# Side-chain substitutions in a minibinder against a Lipomycetaceae protein

The target was a phospholipase/carboxylesterase/thioesterase domain-containing protein from Lipomycetaceae.

Target sequence: MAPRLPTPADFPGGAVVSITPPPAGTDLTHAILLLHGIGDTISPFSTLASRLNLPRAAIIALQAPRQMPFDIGGFQWGDDIVFSKDPTNASESSDDDEFLSPDAQFSRSRMFLGDIIKQVLEKKCGFAASENVILWGYGQGGMAALDIATCRMNLCAVISVGGWIPSCIRPRDIIDLPRSTSVLICGGDTKSNITDERVKHAEELFKECRRIKFPMKGDLMPRNMDEMSPILRFLLRILVPEELEKQGYT

Starting binder: MSFSELDKKAKKKGIKTFPEFVKYVRENPDDKEFVDNFQLILEMVEKMPPQFALAQKILKVVNQ

All structures and binding outcomes here were computational predictions, and none was measured.

## S2N, K47R, K57M

The first candidate carried S2N, K47R and K57M in the binder, and it ranked lower than the start. R47 formed a salt bridge with target E98, but N2 lost serine's hydrogen bond to target D80. In helix 4, methionine could not reproduce lysine's bonds to the backbone of target G39 and G73. Those losses may have outweighed the bridge.

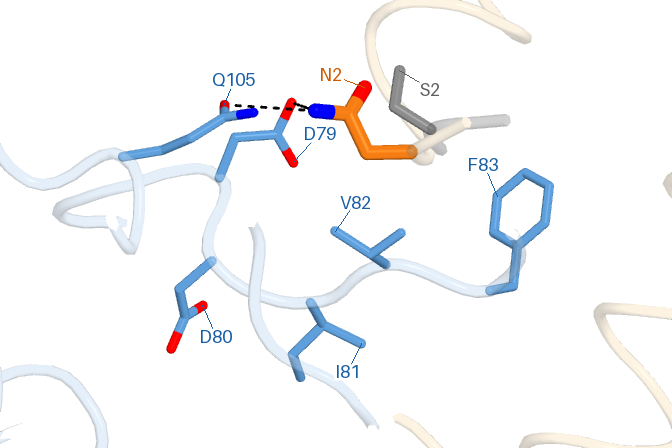
S2N beside target D80 and V82, with the old side chain gray, the new one orange and target residues blue. The close-ups each come from a single predicted structure, whose polar contacts are dashed; the discussion ignores those that don't recur across predictions.

## F21G, L40F, I58L

With F21G, L40F and I58L, predicted affinity was lower. Binder positions 40 and 58 kept their target partners, F83 and I72. Glycine, however, removed the ring that had rested against target F70, and it may also have loosened helix 2.

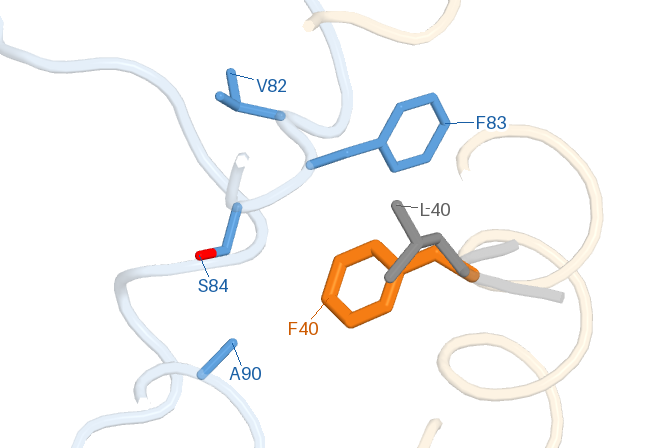
L40F near target V82, F83 and S84.

## F18V, K47A, L54A

The combination of F18V, K47A and L54A underperformed in silico. V18 kept its backbone bond to target F70 but no longer nestled against it, and A54 lost leucine's contacts with target I38 and M68. Although A47 reached target F99, the pose shifted, perhaps because smaller side chains left hydrophobic surface uncovered.

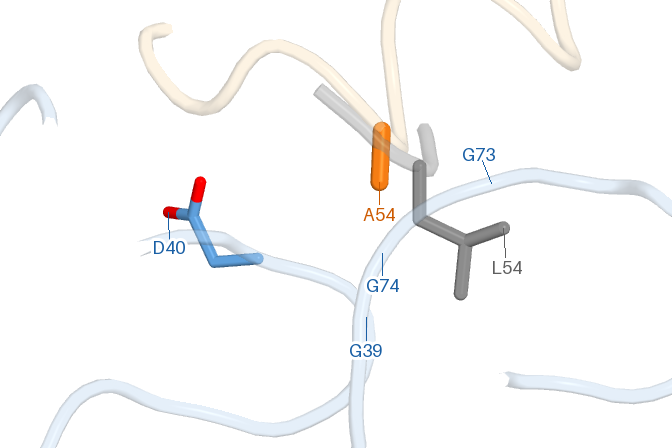
L54A near target G39 and G73, with the old binder laid onto the new pose.

## F3Y, F18D, K57L

F3Y, F18D and K57L made the modelled interaction far weaker. No reliable pose emerged, so there were no new contacts to interpret. One suspect was the charge at binder position 18, where phenylalanine had covered the nonpolar target residues F70 and I72.

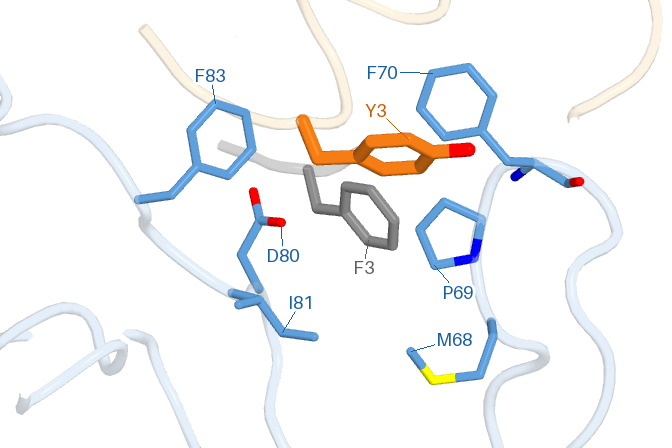
F3Y laid onto the earlier pose, near target F70, I81 and F83.

## F3I, F18Y, I41V

Next came F3I, F18Y and I41V, which ranked lower, leaving the start as the current lead. The binder sat differently: I3 lost target M68 and F70, Y18 retained only its backbone bond, and V41 moved from target F83 to F70. Even conservative substitutions could apparently disturb this fit.

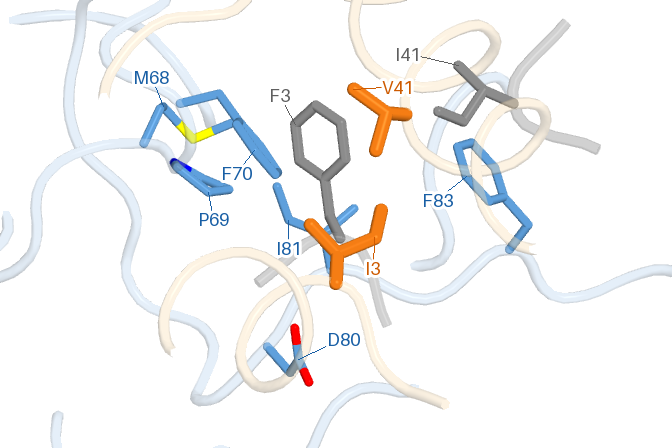
F3I and I41V with target P69, F70, I81 and F83.

## N37S, F52S, L54F

A candidate with N37S, F52S and L54F outperformed the start in silico and became the current lead. In helix 4, F54 set a larger, aromatic side chain against target I38 and M68, plausibly filling that hydrophobic patch better. Yet S52 gave up close contact with target I38 and F99, and position 37 still only grazed target F83, so the contacts did not fully explain the gain.

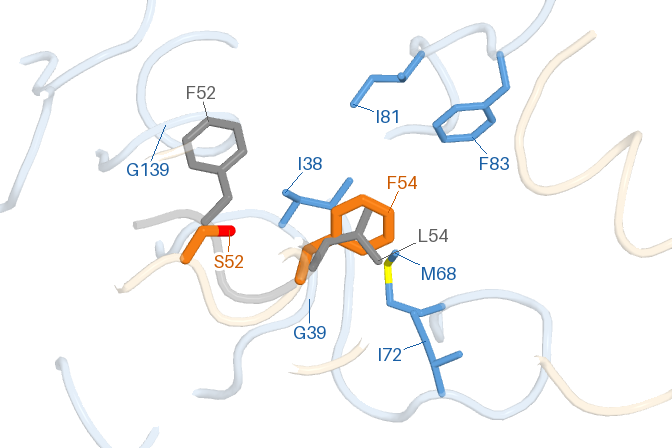
L54F and F52S near target I38, M68 and I72.

## D7M, T17W, F18E

Predicted affinity was far lower with D7M, T17W and F18E. All three binder positions had bordered target F70, and the candidate had no dependable pose. A carboxylate replacing the ring at position 18 was again a possible cause, though not an isolated one.

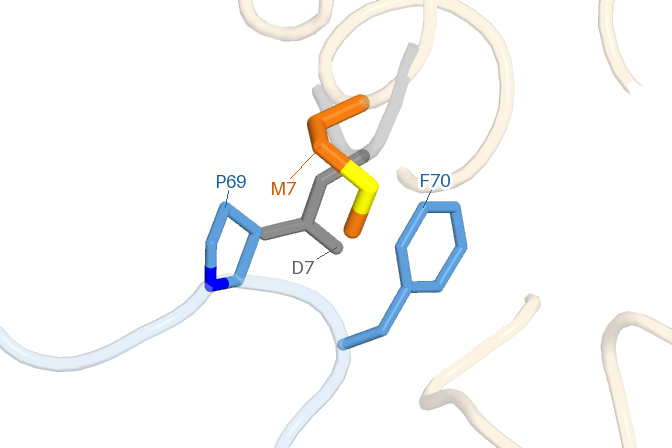
D7M laid onto the earlier pose, beside target P69 and F70.

## D7E, M44I, P49G

D7E, M44I and P49G left the ranking essentially unchanged and were not kept. E7 preserved the acidic group and added a hydrogen bond to the backbone of target F70. Meanwhile, I44 lost target I81 and G49 lost target D219. Gains and losses may have cancelled.

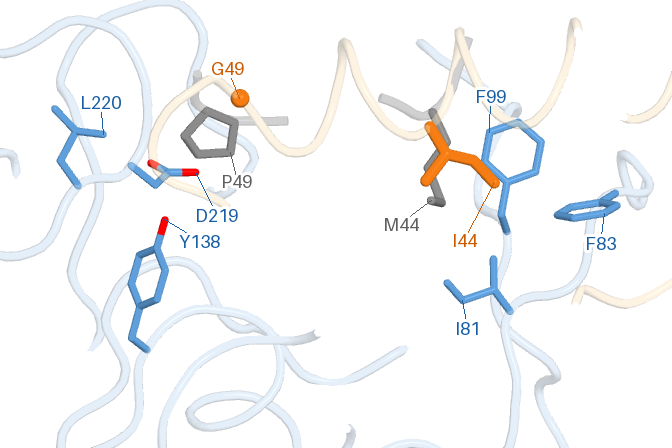
M44I and P49G with target I81, F99 and D219.

## S2V, L6F, D7M

With S2V, L6F and D7M, the modelled interaction became much weaker. In helix 1, F6 and M7 still met target F70, but M7 lost target P69, and binder M44 and K47 parted from target F99. These modest changes did not readily account for so large a drop.

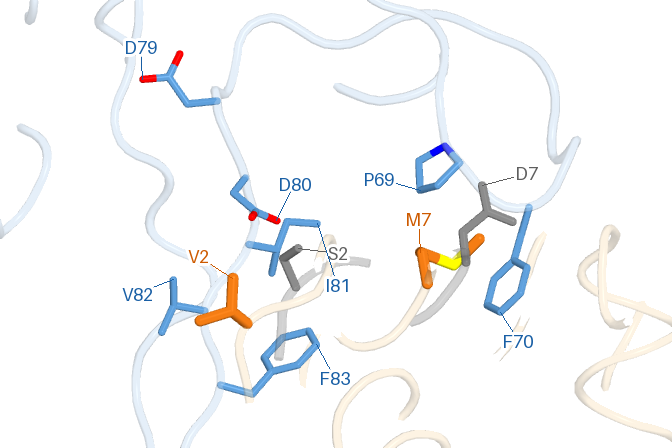
D7M and S2V near target P69, F70 and D80.

## T17S, F38L, P49Y

The candidate bearing T17S, F38L and P49Y ranked higher, and all three substitutions were carried forward. The loop proline had touched target D219, whereas tyrosine reached target I38, I81, G139, Q140 and M143. Next door, binder M48 gained target F99, L100 and W164. Since S17 only brushed the target and L38 made no lasting contact, this better-buried loop was the likeliest explanation.

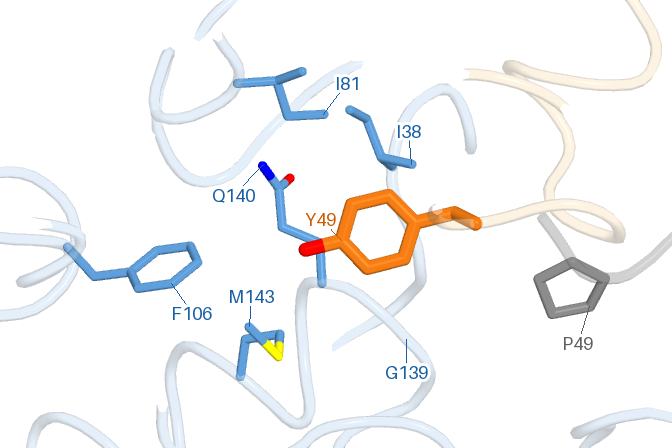
P49Y among target I38, Q140 and M143, with the old binder laid onto the new pose.

## D7N, F18Q, F54Y

D7N, F18Q and F54Y underperformed the current lead in silico. Y54 kept phenylalanine's contacts, but the hold on target F70 loosened: Q18 lost its backbone bond to it, and binder N7 and F3 stopped pressing against it. That erosion offered a plausible reason.

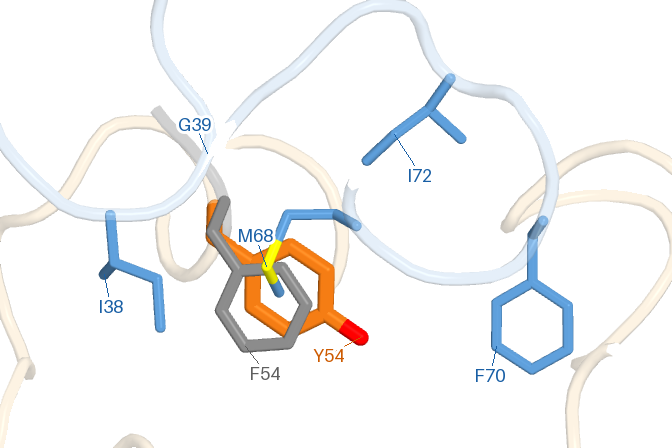
F54Y beside target I38, M68 and I72.

## F3M, S17F, F18H

Together, F3M, S17F and F18H ranked far lower. The candidate could not be placed with confidence. Binder F3 and F18 had both leaned on target F70, and a flexible methionine and a more polar histidine may have been poor replacements.

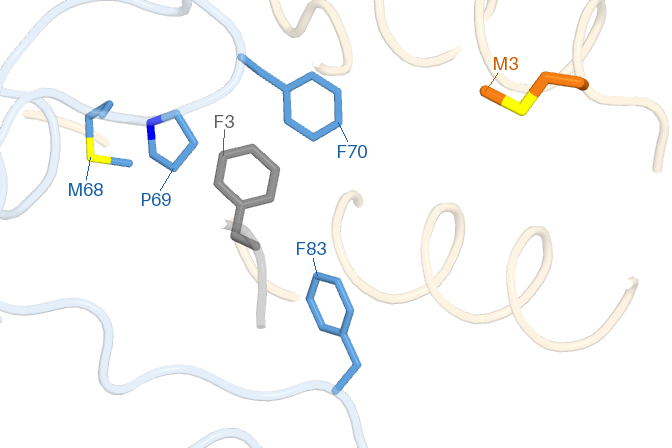
F3M laid onto the earlier pose, near target M68, F70 and F83.

## P19S, L40R, L59K

Predicted affinity was higher with P19S, L40R and L59K, making this candidate the current lead. In helix 3, R40 kept leucine's contact with target F83 and added a hydrogen bond to its backbone, a combination that suits arginine's long stem and polar tip. S19 and K59 had no stable target contacts, although indirect contributions remained possible.

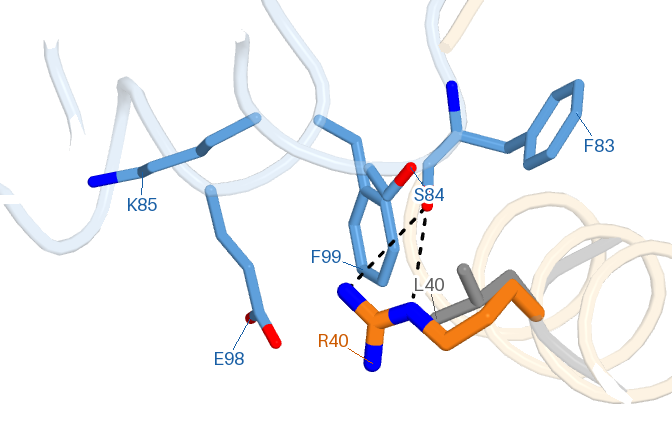
L40R near target F83, S84 and E98.

## Y49H, K57L, I58V

The modelled interaction got weaker with Y49H, K57L and I58V. H49 traded target I38 for G139, Q140, M143 and W164, while position 58 stayed peripheral. L57 lost the hydrogen bonds to target G39 and G73, as methionine had earlier, again suggesting a role for lysine's amino group.

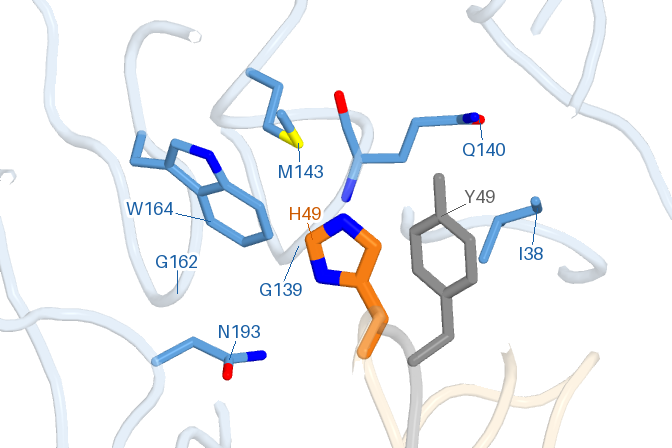
Y49H among target Q140, M143 and W164.

## M1R, S17E, R40W

M1R, S17E and R40W ranked about level with the current lead, which stayed in place. W40 exchanged arginine's hydrogen bond for broader contact across target I81, V82, F83 and F99, while R1 lost the bonds to target S84. E17 remained marginal. The trade appeared roughly even.

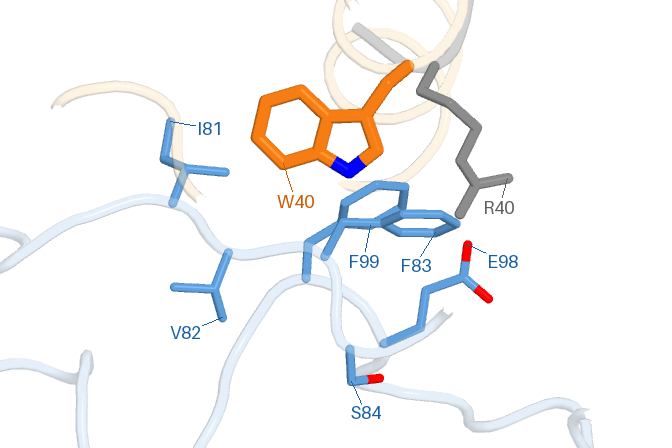
R40W with target I81, V82, F83 and F99.

## D7W, I41M, S52M

D7W, I41M and S52M gave much lower predicted affinity. W7 lay against target P69 and F70, M41 kept target F83, and M52 engaged target G37, I38 and Y138. These contacts did not explain the fall, though the hydrogen bonds lost from binder S2 and S4 to target D80 may have contributed.

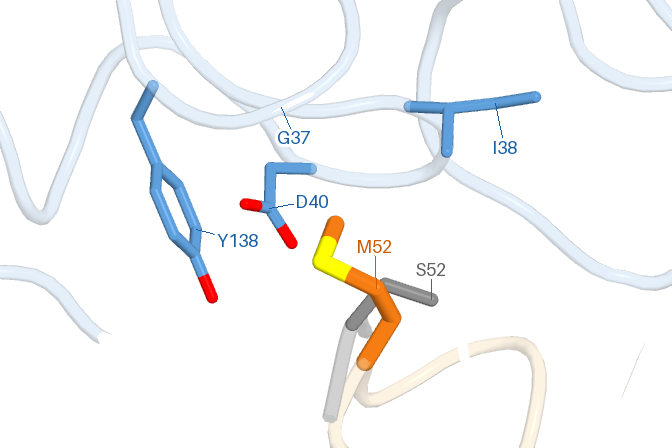
S52M beside target G37, I38 and Y138.

## The accumulated substitutions

The best design combined T17S, P19S, N37S, F38L, L40R, P49Y, F52S, L54F and L59K, and it ranked far higher than the start.

Final binder: MSFSELDKKAKKKGIKSFSEFVKYVRENPDDKEFVDSLQRILEMVEKMYPQSAFAQKIKKVVNQ

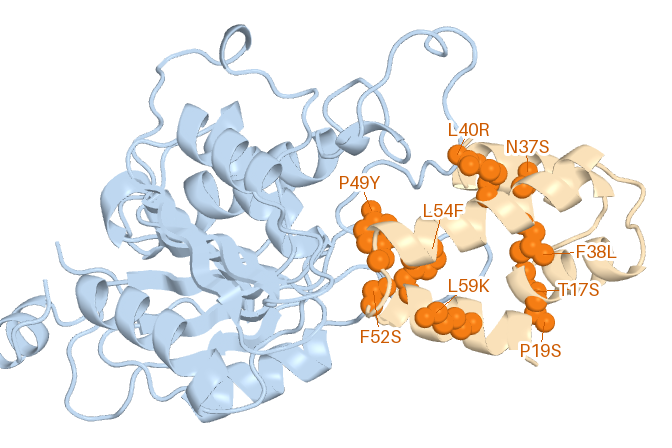
The final complex, with the target pale blue, the binder pale orange and side chains that differ from the start as orange spheres.

The predictions favored hydrophobic cover for target F70 and F83. Binder F3 spanned both, F18 and F21 met the former, and I41 and M44 met the latter. They also favored designs with large side chains at binder 48, 49 and 54: methionine against target F99, L100 and W164, and aromatic rings against target I38.

Around these patches, the favored design made polar contacts. Binder S2 and S4 bonded to target D80, K47 paired with target E98, and K57 reached the backbone of target G39 and G73. Binder position 40 accommodated arginine or tryptophan beside target F83.

The predictions disfavored every candidate that replaced binder F3 or F18, made position 57 nonpolar, or put methionine or tryptophan at position 7, where glutamate was tolerated. Because substitutions always came in groups, each of these preferences remained an inference.